Scientist: The target is a DUF2293 domain-containing protein from Fusarium, possibly just one domain of it.

Target: MGKTPRLRKAVCVPSKDSIPAGYGRLEQGNAYLTLNCRRQATEQKKPYYQWQENGRQVMAFPNDILKPVKKAESSSRARRRRAVQQSDRKLRDEFLAAMQERYPGMPRRERLALAKIQMEKGQNRIARSRTMPMEQRVVVAVKAHAWHVQKNGGDKTQKNLRAWRGAEKDG

Starting binder: NKLSPEELKKLEKLVKSPDMKEFFKQFGLPYDADKIIKFLKKHVKKASPTSVYEKLLEKVDINQ

This is the structural model for those sequences.
Amino acid sequence: MGKTPRLRKAVCVPSKDSIPAGYGRLEQGNAYLTLNCRRQATEQKKPYYQWQENGRQVMAFPNDILKPVKKAESSSRARRRRAVQQSDRKLRDEFLAAMQERYPGMPRRERLALAKIQMEKGQNRIARSRTMPMEQRVVVAVKAHAWHVQKNGGDKTQKNLRAWRGAEKDG
Amino acid sequence: NKLSPEELKKLEKLVKSPDMKEFFKQFGLPYDADKIIKFLKKHVKKASPTSVYEKLLEKVDINQ
């Protein structure tokens, strides 16, 4: 998207009746489709058209541009979705592994529940931090969790944190 | 004990990041970038995220 030369301007027409044969409609609402169709029309030096229907802008592109761009958009969307899902799974696994390593005494159910909360999108949770090393993300998340759960803080919070870090050395 | 000008720029960037705001939100603490920077300039030797968050976590433990 970032290396678009100047795009050809649409030919404004009064209605769909002015559209040549071999052109398909593209309604407003998908910037990926619109931009890539305009890019392909520009690259291939083909005109494309726009007009108004019921107060909404409609465009028309050659079908041999429109159909492949729609197919690519669908494939690209699925690929991006899968990549995000894979990235989220990897991040969750890394967070859980680091939590288990640092806090081996934390109950499994509680560890999994915290990871679920911390992986929530749109909440700017610590587990998704890009500035914090994974080890510290875990410490922050677990300490904050202990304080929220206990509500009283202080010694009770510290006692839970010590227990979760693992067994006291025999001594 | 004094951060170089380059380290100070890194510190300011880190303190103003969304992650730092989220850190304070997680502990229910008010976010004040100037106060956070002032505290960190006195207490960290490097503007690394590891050093910064370790010092902030120590401060949270003491005051709570």

Where does this 64-residue minibinder sit?

Colleague: Against a target loop spanning Q123 to P133 and a helical stretch from E135 to H148. Residues numbered above 100 are the target's; the rest are the binder's. All structures and binding outcomes here are computed predictions, not measurements.

Scientist: Each trial alters the best design so far, the template. What does D19E + V60L do?

Colleague: It is predicted to impair binding, leaving no reliable pose. D19 hydrogen-bonds to S129, T131 and the loop backbone, while V60 only grazes W147. Glutamate may be too long for that network, though neither substitution is tested alone.

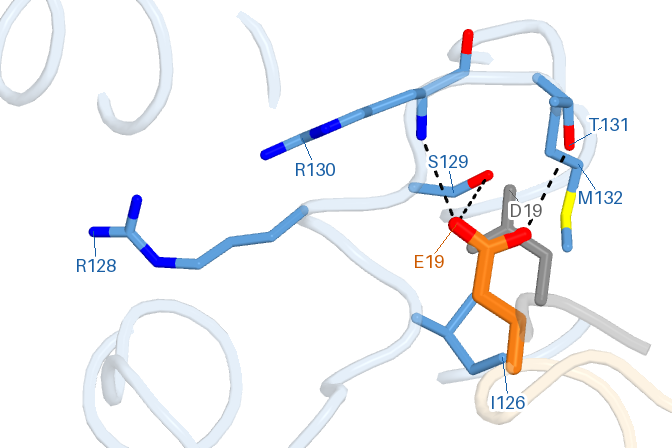
D19E near S129, R130 and T131, with the old side chain gray, the new orange and target residues blue. Throughout, dashed lines are the polar contacts of just the one model drawn; the text follows the consensus of the predictions, so the two can differ.

Scientist: And Q26E + D61E?

Colleague: Predicted binding is weaker, and the placement uncertain. Q26 lies against I126, and D61 forms a salt bridge with K143. Adding charge beside a hydrophobic residue, or lengthening the bridging side chain, could be costly.

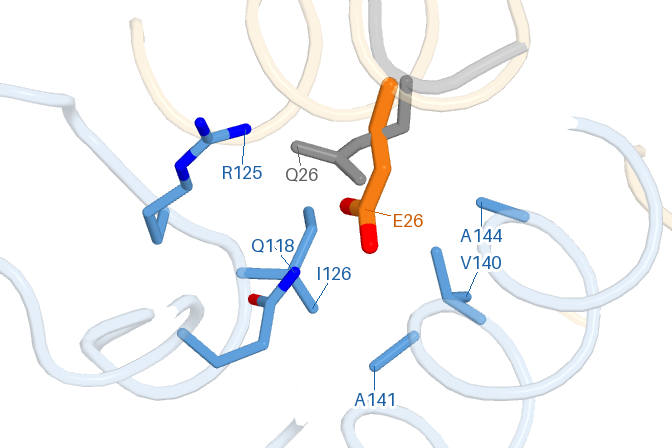
Q26E near I126 and V140, overlaid on the template's pose.

Scientist: What about D19R + E54K + Q64N?

Colleague: That is a poorer predicted binder, without a dependable pose. Arginine replaces D19's compact hydrogen-bond acceptor with a long, positive donor. Q64's contact with W147 is also at stake, whereas E54 merely brushes Q136.

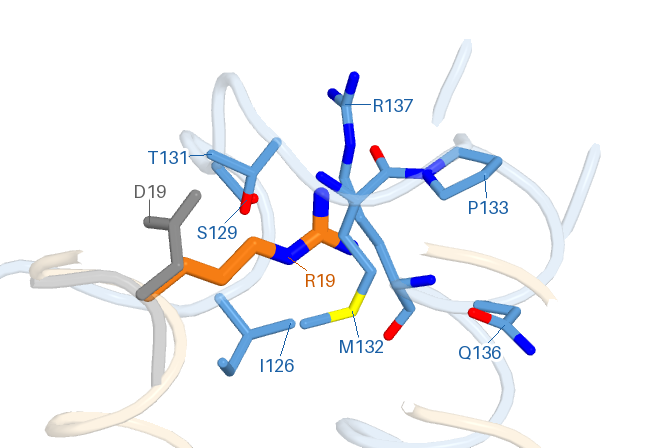
D19R near S129 and T131, overlaid on the template's pose.

Scientist: S17Q + V60E?

Colleague: Predicted binding is essentially unchanged, so the template stays. Q17 gains a faint touch on T131, and position 60 loses one on W147. Both seem peripheral.

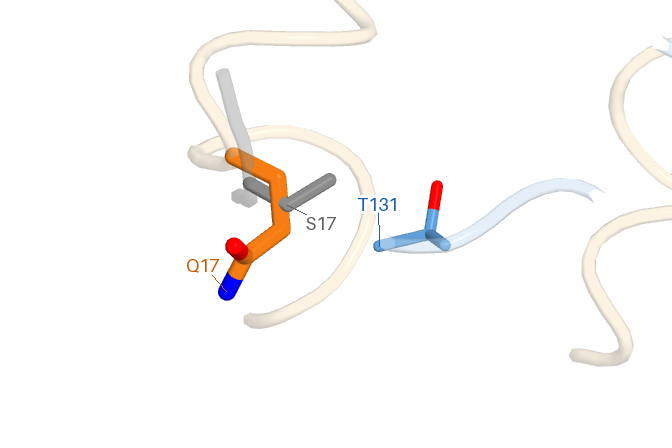
S17Q beside T131.

Scientist: How does L14Q + Y53K fare?

Colleague: Predicted binding is reduced, and the binder has no settled position. L14 rests on T131 and Y53 on M132, so these more polar replacements probably remove useful hydrophobic cover from the loop.

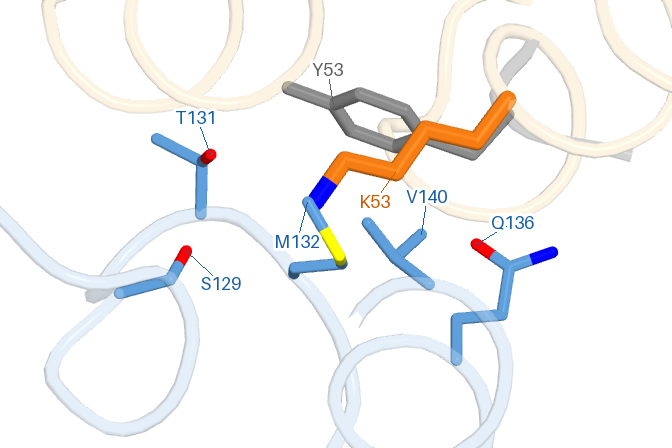
Y53K near T131 and M132, overlaid on the template's pose.

Scientist: Next is E22M + P49N + E54K.

Colleague: Predicted binding is stronger, and this becomes the template. M22 gives up glutamate's contact with N124 but keeps R125 and I126, where a nonpolar chain plausibly fits better. N49 adds a hydrogen bond to T131's backbone, which proline cannot donate. K54 still just skims Q136. Elsewhere, Y53 now hydrogen-bonds to T131 and Q26 reaches V140. The credit can't be divided.

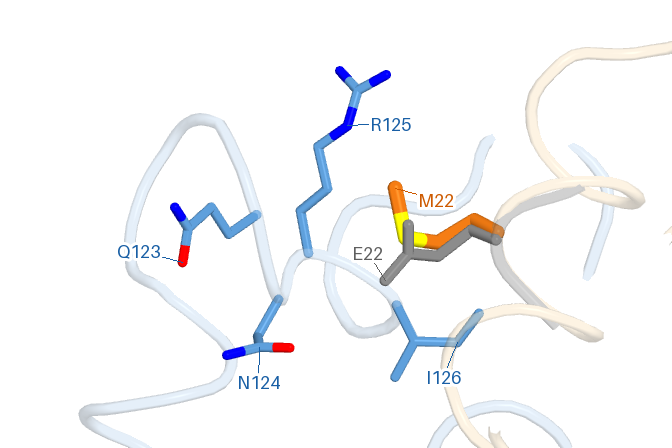
E22M beside N124, R125 and I126.

Scientist: F27I + L57F?

Colleague: The pair is predicted to destabilize the complex, and no convincing pose emerges. F27 lies across V140, K143 and A144, and L57 meets V139 and V140. Both positions stay hydrophobic, so shape may matter on this patch.

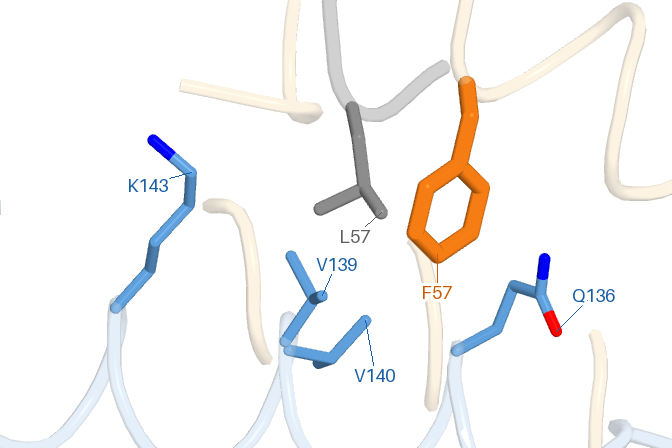
L57F near V139, V140 and K143.

Scientist: What happens with T50Y + V52I + Q64I?

Colleague: It is a far better predicted binder and the new template. Y50 keeps threonine's backbone hydrogen bond to Q136 and adds packing against P133 and Q136; aromatic rings often sit well on proline. I64 loses glutamine's hydrogen bond to W147 but still lies against it. Position 52 has no lasting target contact before or after.

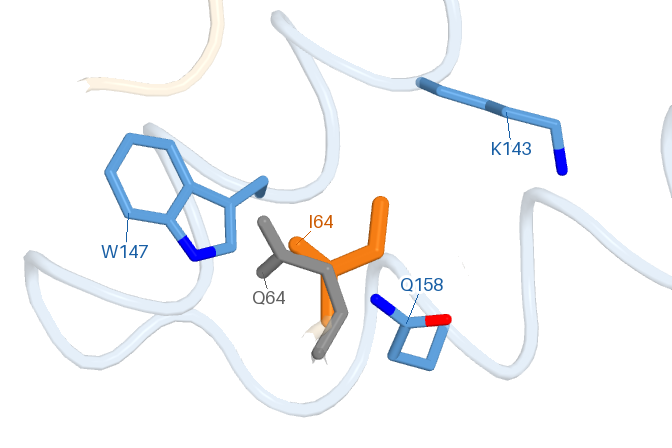
Q64I beside W147.

Scientist: N49H + L57Y + D61L?

Colleague: Predicted binding is much weaker, with no trustworthy pose. Leucine cannot replace D61's salt bridge to K143, tyrosine may crowd V139 and V140, and histidine may miss N49's bond to T131.

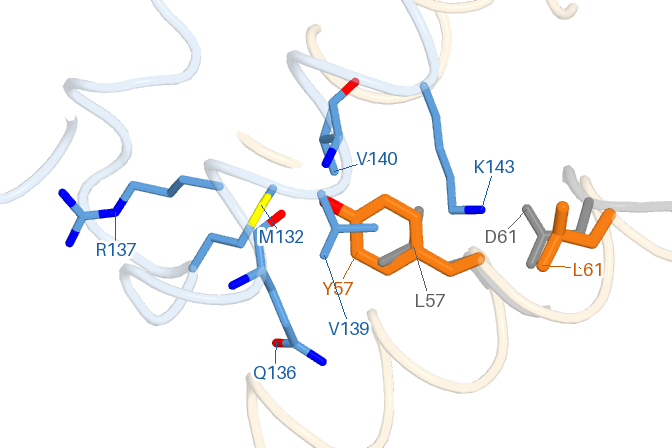
L57Y + D61L near V139, V140 and K143, overlaid on the template's pose.

Scientist: And K38A + I62K?

Colleague: This is predicted to improve binding, and both substitutions are carried forward. Neither position makes sustained contact with the target, before or after, so the contacts don't explain the gain.

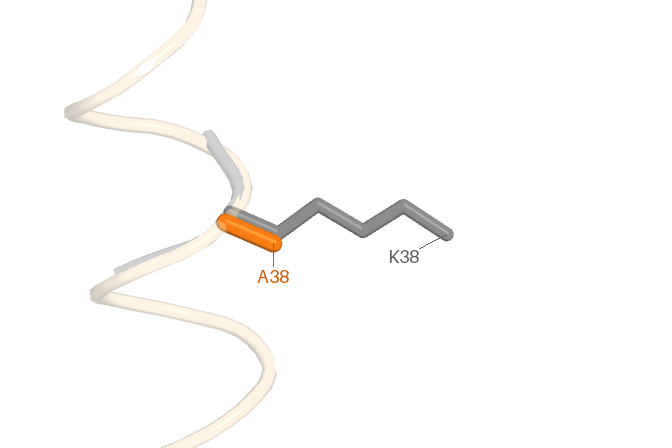
K38A, with no target residue close enough to draw.

Scientist: What of F27I + Y50F + I64M?

Colleague: Predicted binding is sharply reduced, and the pose is doubtful. F27's ring over V140 and A144 goes, as does Y50's hydroxyl, and I64, now against W147 and T157, changes shape. F27I appears in two setbacks, making it suspect, but never alone.

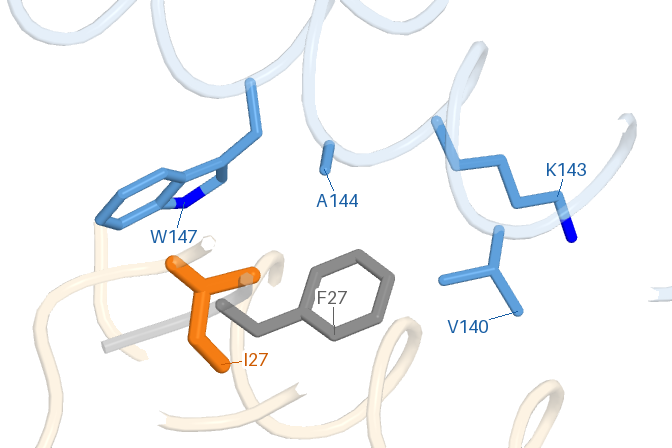
F27I near V140, K143 and A144.

Scientist: D19V + L57I?

Colleague: That is a much poorer predicted binder, with no clear placement. Valine's side chain cannot make D19's hydrogen bonds to the loop, and isoleucine's earlier branch may fit V139 and V140 less well.

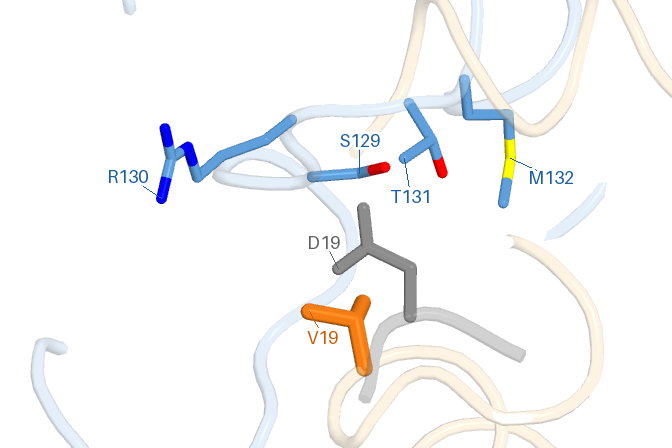
D19V near S129, R130 and T131, overlaid on the template's pose.

Scientist: How about F23T + Y53E + K54D?

Colleague: They are predicted to destabilize the complex severely, leaving its arrangement unresolved. F23's ring leaves V140, and Y53's leaves T131 and M132. Losing both probably matters more than changing the marginal K54.

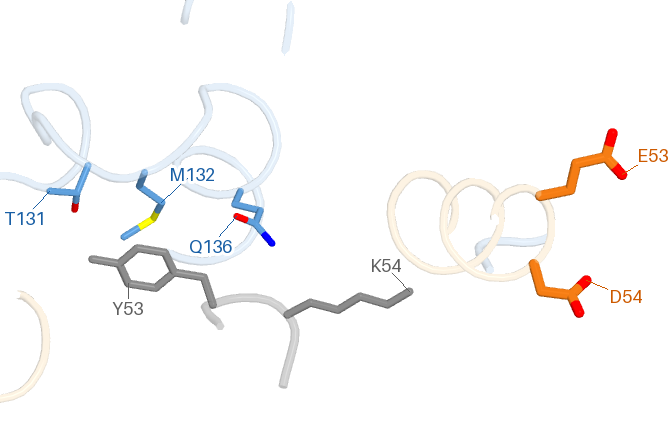
Y53E + K54D near T131, M132 and Q136, overlaid on the template's pose.

Scientist: D19I + F27K + I64L?

Colleague: Predicted binding is far weaker, again without a credible pose. Isoleucine removes D19's hydrogen-bonding group, lysine brings positive charge toward K143 in place of F27's ring, and leucine reshapes the W147 contact. Any could contribute.

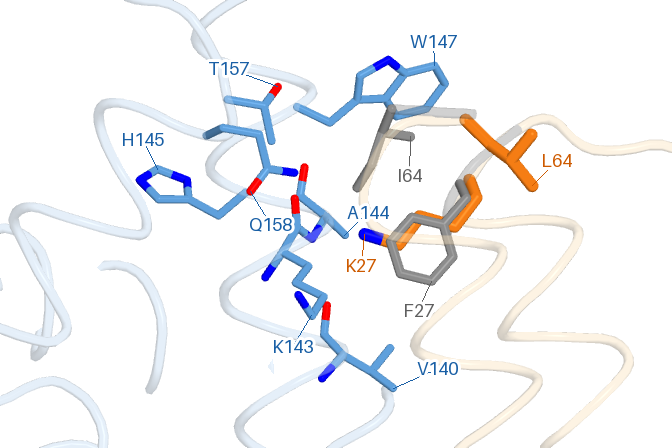
I64L + F27K near V140, K143 and W147, overlaid on the template's pose.

Scientist: What does Y50S + Y53V do?

Colleague: It is predicted to impair binding greatly. S50 retains the backbone bond to Q136 but loses the packing there and on P133. V53 meets M132 and Q136 but no longer T131. L14 also leaves T131, and D19 loses part of its grip, suggesting the tyrosines help seat the binder on the loop.

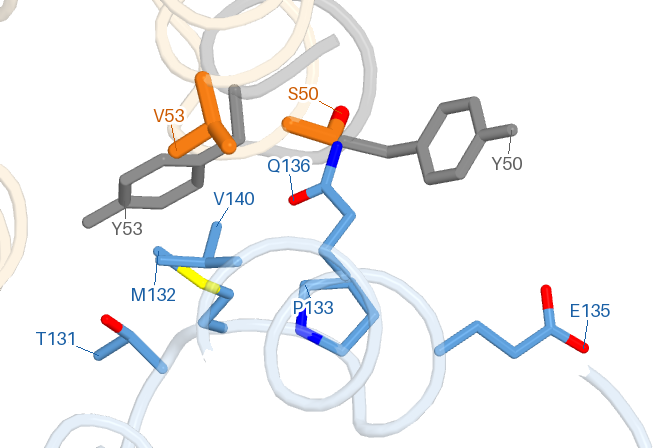
Y53V + Y50S near T131, M132, P133 and Q136.

Scientist: And M22E + Y50T?

Colleague: Predicted binding is greatly reduced. Both restore starting residues: E22 touches N124 and I126 but not R125, and T50 keeps only the backbone bond to Q136. The two positions matter jointly, though their shares are unknown.

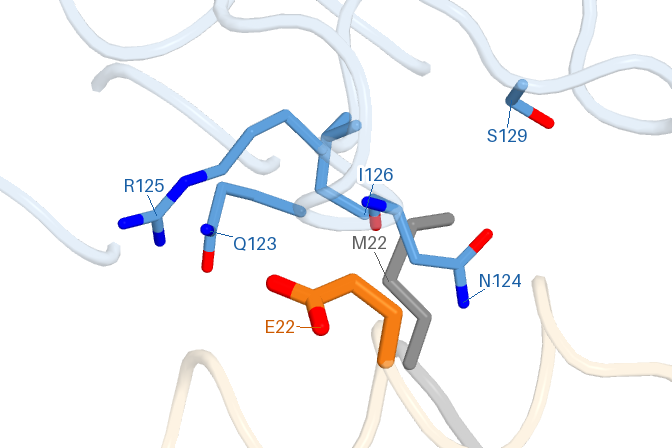
M22E beside N124, R125 and I126.

Scientist: Which design is best overall?

Colleague: The one carrying E22M + K38A + P49N + T50Y + V52I + E54K + I62K + Q64I. It is a far better predicted binder than the start, with a confidently modelled interface.

Final binder: NKLSPEELKKLEKLVKSPDMKMFFKQFGLPYDADKIIAFLKKHVKKASNYSIYKKLLEKVDKNI

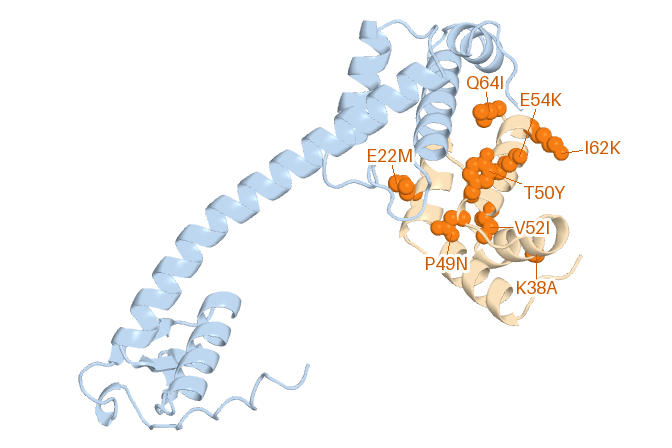
The final complex, with the target pale blue, the binder pale orange and side chains differing from the start as orange spheres.

Scientist: So what does this target want?

Colleague: At the loop, the predictions favor short hydrogen-bonding side chains, D19 and N49, supported by L14 and Y53 around T131 and M132. M22 and Q26 cover I126, and Y50 spans P133 and Q136. Along the helix, they favor F23, F27 and L57 around V140, an aspartate at 61 for K143, and hydrophobic I64 against W147.

They disfavor longer or nonpolar residues at 19, smaller ones at 50 and 53, and reshaping or charging the hydrophobic contacts around V140. Since substitutions always come in groups, each single-position preference remains an inference.